Mutating a nanobody against a bacterial DUF2000 domain-containing protein

The site on this DUF2000 domain-containing protein posed a mixed chemical problem. Small and branched nonpolar side chains lay among several glutamates, so a binder had to cover greasy surface while accommodating negative charges that are costly to take out of water.

Target sequence: MYADNELKFVAVLNEKIELPKLLNALGHMVAGLVAQHEDREKMRFLQYHDGSGGLHPAISFYPFIVLKARNGNQIRTLRQQAIEAGIVHCDFVDTMLGASAEDQLAKTRATKEQDLNYFGICLFGEREVIGALTKKFSLFSS

Starting nanobody: DVQLQESGGGLVQAGGSLRLSCAASGSSRKILLMGWWRQAPGKEREFVARIDRDGYIKLADSVKGRFTISIDSAENTLALQMNRLKPEDTAVYYCFAFTDGIYWGQGTQVTVSS

The two are predicted to dock like this:
Amino acid sequence: MYADNELKFVAVLNEKIELPKLLNALGHMVAGLVAQHEDREKMRFLQYHDGSGGLHPAISFYPFIVLKARNGNQIRTLRQQAIEAGIVHCDFVDTMLGASAEDQLAKTRATKEQDLNYFGICLFGEREVIGALTKKFSLFSS
Amino acid sequence: DVQLQESGGGLVQAGGSLRLSCAASGSSRKILLMGWWRQAPGKEREFVARIDRDGYIKLADSVKGRFTISIDSAENTLALQMNRLKPEDTAVYYCFAFTDGIYWGQGTQVTVSS
Repeated sequence: MYADNELKFVAVLNEKIELPKLLNALGHMVAGLVAQHEDREKMRFLQYHDGSGGLHPAISFYPFIVLKARNGNQIRTLRQQAIEAGIVHCDFVDTMLGASAEDQLAKTRATKEQDLNYFGICLFGEREVIGALTKKFSLFSS
Repeated sequence: DVQLQESGGGLVQAGGSLRLSCAASGSSRKILLMGWWRQAPGKEREFVARIDRDGYIKLADSVKGRFTISIDSAENTLALQMNRLKPEDTAVYYCFAFTDGIYWGQGTQVTVSS
């Protein structure tokens, strides 16, 4: 159980993609989302101390919800909506898999947006705004 | 069914200031955020700024430090204070409102002369 707050993280993952690739993409997207955010203090990363006095690295106070999309085109549509509304996001597309960052950059540059297959998108923002953007997606399940 | 009316555009010299306003009306839907896009002649539309009802703001990098966005939630009136204007700020400025979809105003012209 988590407190229902003013802000939240949401990821929407393409259910047609193999789970190991989605886990990899999710990690990259969250790292990219946090790295581009200008005021990380608003994400409220907390320090956790155990009963032995050990410190465990922080995770955010705000909930993180993982949803599923039937295909990459639903994620493409969500991405366009986020752009138009000025919502901070990070997406992951098929050309971002590869042997090196240089190869990934080159493949992405050579691919028209309409030909990209979206693996996922993650968003951070106001609970009601993110909820409205993502209301048609259900929780990620097997 | 959200109707948006921009005002406050005009001609100003470089270094000057303008304040744009956008009044929202005509909807029972809750407006979750409002903001601005702009389009210079011959260029693609560019995001400028948005604010939600709790005051959470995003500004485009090109306007940070110069533009301020605010909303009067009691009157559903959005404002964009534009300071230290540059010729490259010349554009038609479009107000938008987000509910469960996006609504656009008709735009107001801002012209910054050198």

All structures and binding changes here were predicted by computation, and none was observed experimentally. Residues are numbered sequentially along each chain, not by an antibody scheme.

Step 1 made Lys30→Arg in the binder's CDR1, where the lysine formed a salt bridge with target Glu128. Predicted binding held. Arginine kept the bridge, suggesting that either positive side chain would serve. The starting nanobody remained the working design.

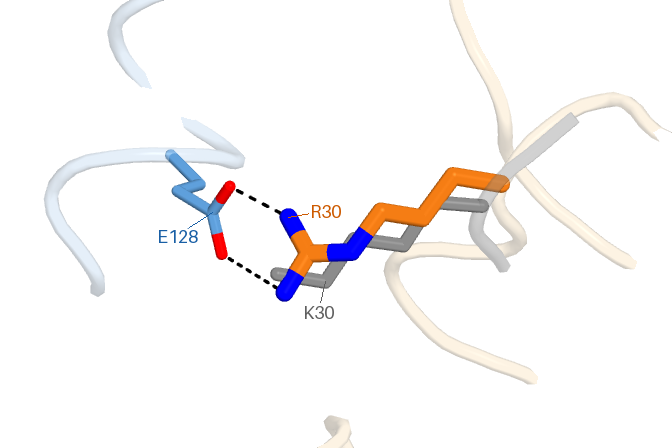
Lys30→Arg beside target Glu128, with the old side chain in gray, the new one in orange and target residues in blue. These views use one predicted model apiece and draw its polar contacts as dashes; a bond that most other predictions lack is treated as absent in the text.

Step 2 tried Leu33→Gln in CDR1, replacing a leucine that rested against target Val129. The computed effect was strongly detrimental. The variant could not be placed on the target reliably, so its contacts were unknown, though a polar amide plausibly suited this nonpolar spot poorly. Leucine stayed.

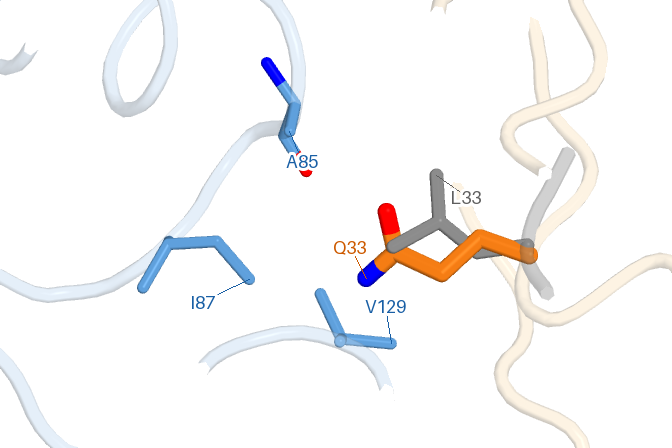
Leu33→Gln with target Ala85, Ile87 and Val129.

Step 3 introduced Asp52→Ser in CDR2, where the aspartate sat near the like charge of target Glu126. This variant's modelled binding outperformed the working design's. Serine lay against Glu126 and hydrogen-bonded to it, while binder Leu33 gained contact with target Ala85, and binder Tyr56 with Glu126. Repulsion had apparently given way to attraction. Ser52 was carried forward.

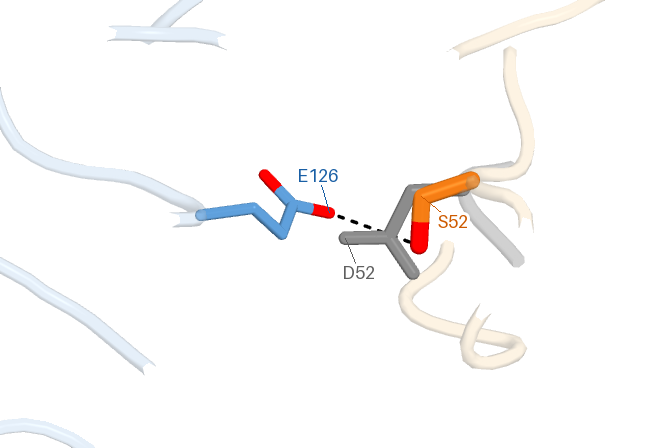
Asp52→Ser with target Glu126.

Step 4 made Asp54→Asn in CDR2, at a residue with no stable target contact in the working design. Carrying it, the nanobody was predicted to bind more strongly. Asparagine hydrogen-bonded to target Glu126 and Glu128, probably because its amide could donate hydrogens where a carboxylate could not. Binder Tyr56 exchanged target His37 and Lys42 for Leu7, and binder Ser52 kept only its hydrogen bond. Asn54 joined the working design.

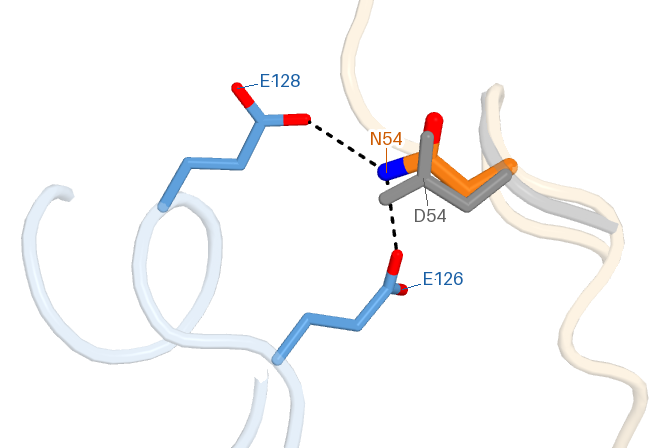
Asp54→Asn with target Glu126 and Glu128.

Step 5 tested Ile102→Pro in CDR3, where isoleucine leaned on target Glu84. Predicted binding worsened sharply. Proline hardly reached Glu84, and binder Phe98 lost contact with target Ala85. The compact ring likely covered less surface and may have constrained the loop. It was discarded.

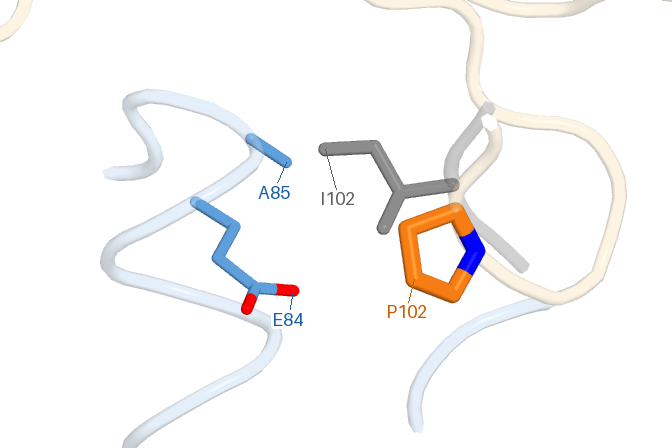
Ile102→Pro with target Glu84 and Ala85.

Step 6, Ile102→Lys, replaced the same isoleucine against target Glu84. The modelled effect was highly unfavorable, and the mutation was dropped. Lysine both lay against Glu84 and formed a salt bridge with it, but binder Phe98 again lost target Ala85. An ion pair apparently could not make up for the branched, nonpolar shape of isoleucine.

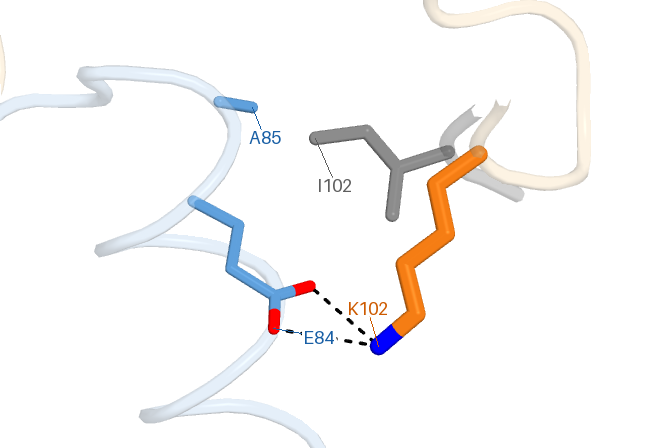
Ile102→Lys with target Glu84 and Ala85.

Step 7 made Leu32→Tyr in CDR1, where leucine contacted target Glu128 and Val129. The variant's predicted binding paralleled the working design's. Tyrosine touched target Glu128 and Ala132, while binder Lys30 lost its salt bridge. Gains and losses may have cancelled, and Leu32 was kept.

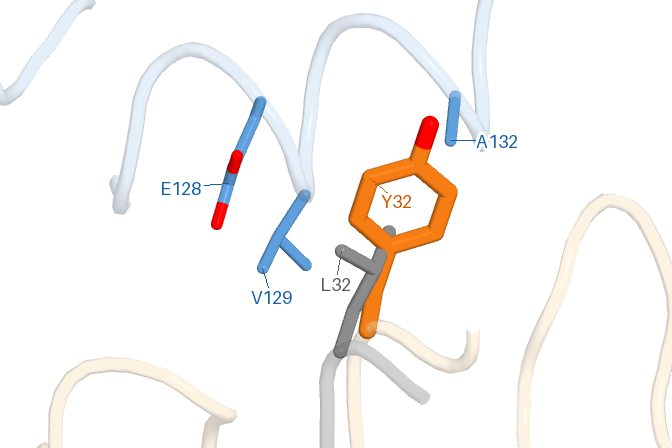
Leu32→Tyr with target Glu128, Val129 and Ala132.

Step 8 tried Asn54→Arg, replacing the CDR2 amide bonded to target Glu126 and Glu128. With arginine, the nanobody was expected to bind about as well. A salt bridge to Glu128 replaced the hydrogen bonds, seemingly an equivalent way to complement this acidic patch. Asn54 remained.

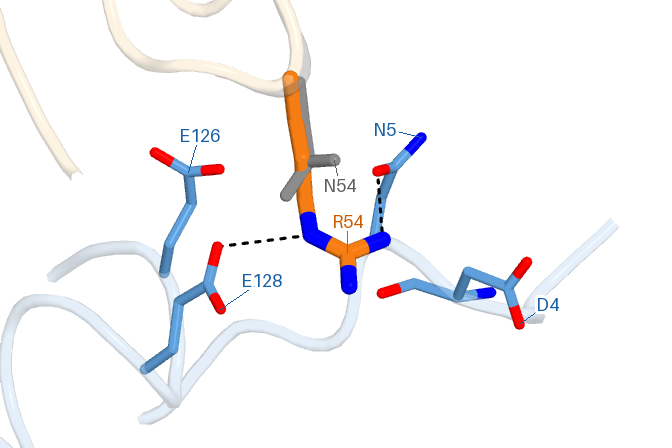
Asn54→Arg with target Asp4, Asn5, Glu126 and Glu128.

Step 9, Ser52→Ala, changed the CDR2 residue that hydrogen-bonded to target Glu126. Computed binding fell steeply. Alanine still touched Glu126 but could not bond to it, and binder Asn54 lost its bonds to target Glu126 and Glu128. New contacts, including a salt bridge from binder Arg50 to Glu126, did not compensate. Serine therefore seemed to offer more than the absence of charge, with its hydroxyl perhaps organizing the neighboring bonds. It was retained.

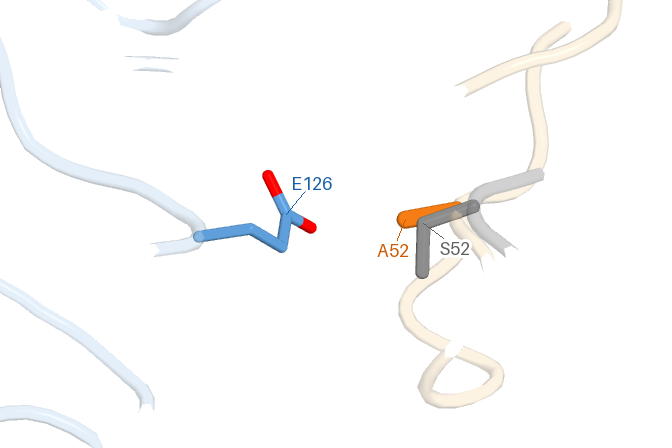
Ser52→Ala with target Glu126.

Step 10 made Asp100→Ser in CDR3, where aspartate formed a salt bridge with target Lys135. The predicted effect was neutral. Serine gave up the bridge and only grazed target Ala132, suggesting that the ion pair contributed little overall. The working design was unchanged.

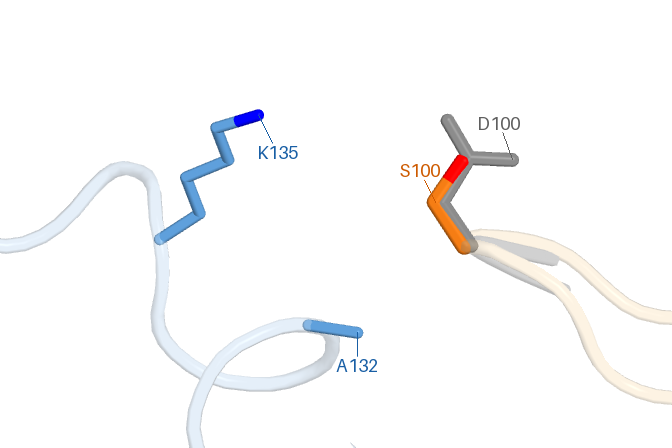
Asp100→Ser with target Ala132 and Lys135.

Step 11 tested Leu33→Ser, at a leucine by then nestled against target Ala85, Ile87 and Val129. In modelled binding, the variant fell far short of the working design. Serine scarcely reached Val129, and binder Asn54 lost its hydrogen bonds, although binder Arg50 gained polar contacts. The small hydroxyl side chain probably left the nonpolar patch uncovered, and it was not adopted.

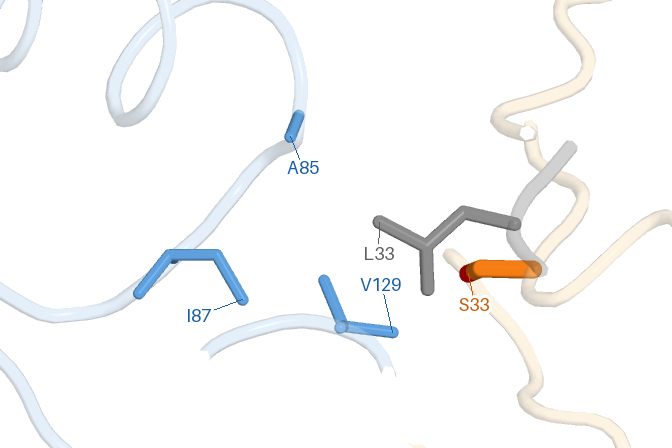
Leu33→Ser with target Ala85, Ile87 and Val129.

Step 12 made Arg53→Lys in CDR2, where arginine formed a salt bridge with target Glu128. Carrying lysine, the nanobody was predicted to bind much as before. The bridge survived, though binder Lys30 and Asn54 lost their links to Glu128. Keeping the positive charge appeared sufficient. Arg53 stayed.

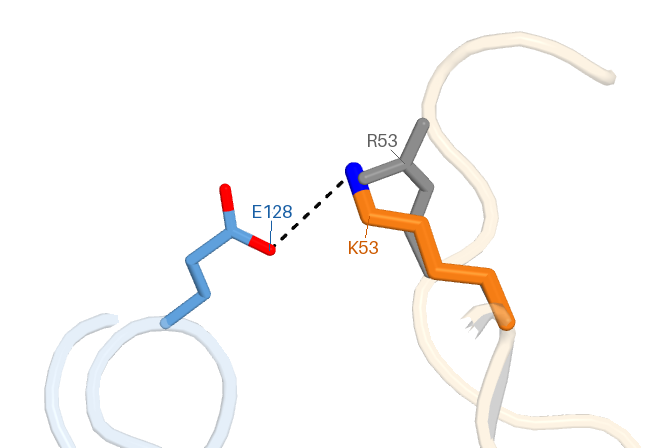
Arg53→Lys with target Glu128.

Step 13 tried Phe98→Val in CDR3, where the ring lay across target Ala85, Ala132 and Leu133. Computed binding held steady. Valine only brushed Ala85 and Leu133, and some neighboring contacts were lost, but binder Phe96 reached target Glu84 and binder Ile102 shifted to target Gln81. This rearrangement may have offset the missing ring. Phe98 was kept.

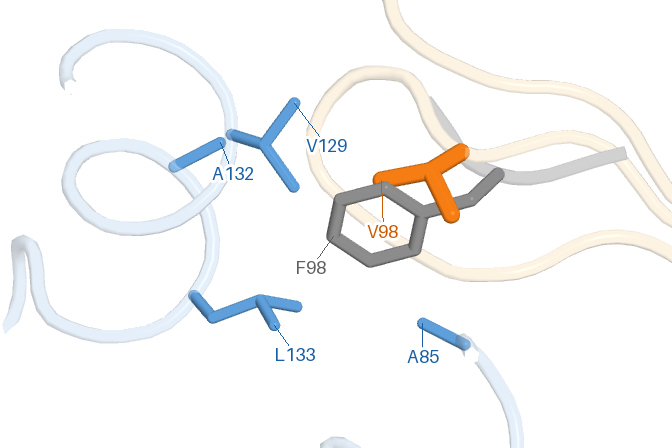
Phe98→Val with target Ala85, Val129, Ala132 and Leu133.

Step 14, Leu33→Phe, replaced the leucine facing target Ala85, Ile87 and Val129. The predicted effect was severely detrimental. Phenylalanine touched the same residues, but binder Phe96 and Phe98 lost Ala85, and binder Asn54 lost its bond to target Glu128. The larger ring likely displaced its neighbors, and it was rejected.

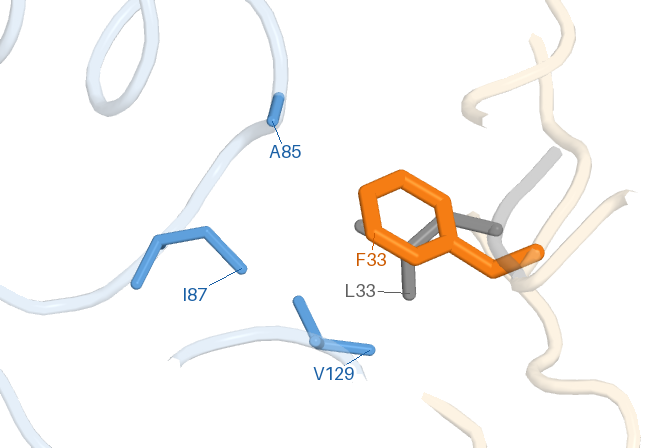
Leu33→Phe with target Ala85, Ile87 and Val129.

Step 15 made Leu33→Ala against the same target patch of Ala85, Ile87 and Val129. The variant's computed binding greatly underperformed the working design's. Alanine made only glancing contact with Val129, and binder Asn54 lost its hydrogen bonds. Being nonpolar seemed insufficient without leucine's reach, so Leu33 remained.

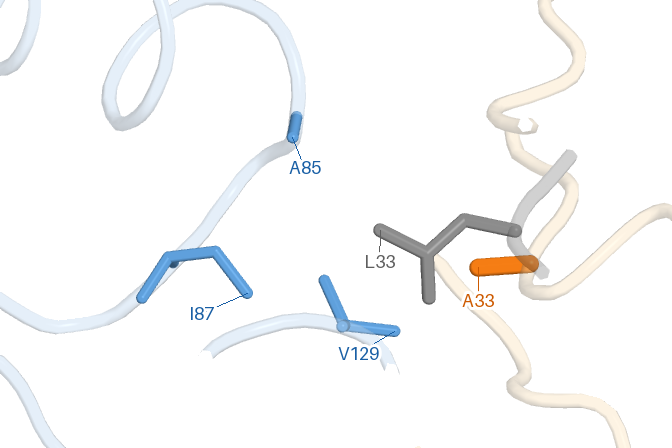
Leu33→Ala with target Ala85, Ile87 and Val129.

Step 16 tested Ile102→Asn at the CDR3 isoleucine resting on target Glu84. With asparagine, the nanobody was expected to bind more weakly, though the loss was smaller than with proline or lysine. A hydrogen bond to Glu84 replaced the packing and was apparently worth less. Isoleucine was retained.

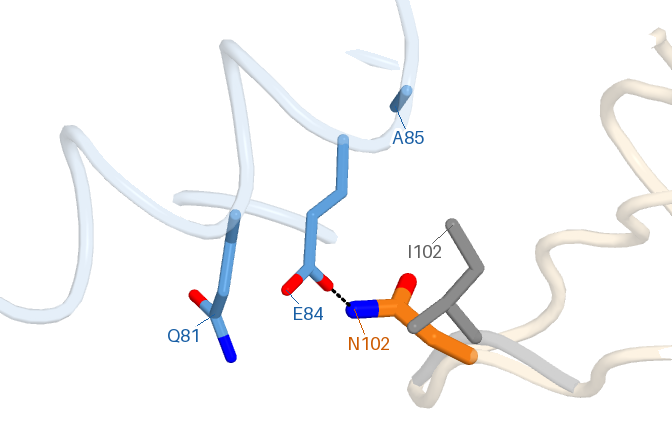
Ile102→Asn with target Gln81, Glu84 and Ala85.

The best design carried Asp52→Ser and Asp54→Asn. It was predicted to bind far better than the starting nanobody, with a confidently modelled interface.

Final nanobody: DVQLQESGGGLVQAGGSLRLSCAASGSSRKILLMGWWRQAPGKEREFVARISRNGYIKLADSVKGRFTISIDSAENTLALQMNRLKPEDTAVYYCFAFTDGIYWGQGTQVTVSS

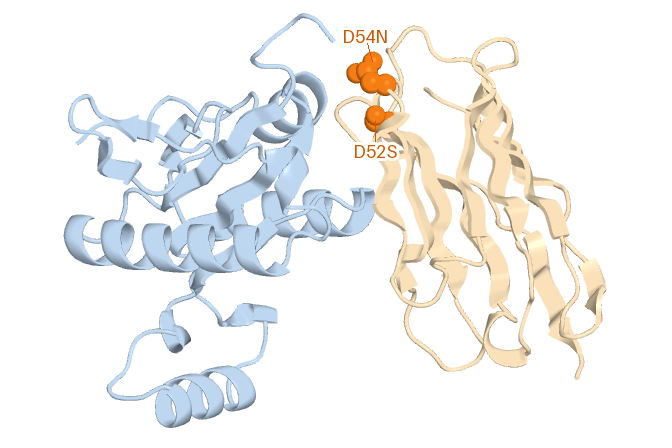
The whole final complex, with the target in pale blue, the binder in pale orange and the side chains from Asp52→Ser and Asp54→Asn as orange spheres.

The predictions favored a binder with closely fitted aliphatic side chains beside a cluster of hydrogen-bond donors. Binder position 33 did best with leucine against target Ala85, Ile87 and Val129, where smaller, polar and aromatic replacements all fared much worse. Position 102 preferred isoleucine against target Glu84, even over residues that bonded to that glutamate. Facing target Glu126 and Glu128, the preference was for serine at 52 and asparagine or arginine at 54, avoiding aspartate at either and alanine at 52.

Binder positions 30 and 53 accepted lysine or arginine, while 32, 98 and 100 each tolerated the replacement tried. Framework Trp37 and Phe47 also contacted the target but went untested. Overall, the predictions favored complementing the acidic patch through CDR2 while preserving the nonpolar fit of binder Leu33 and Ile102.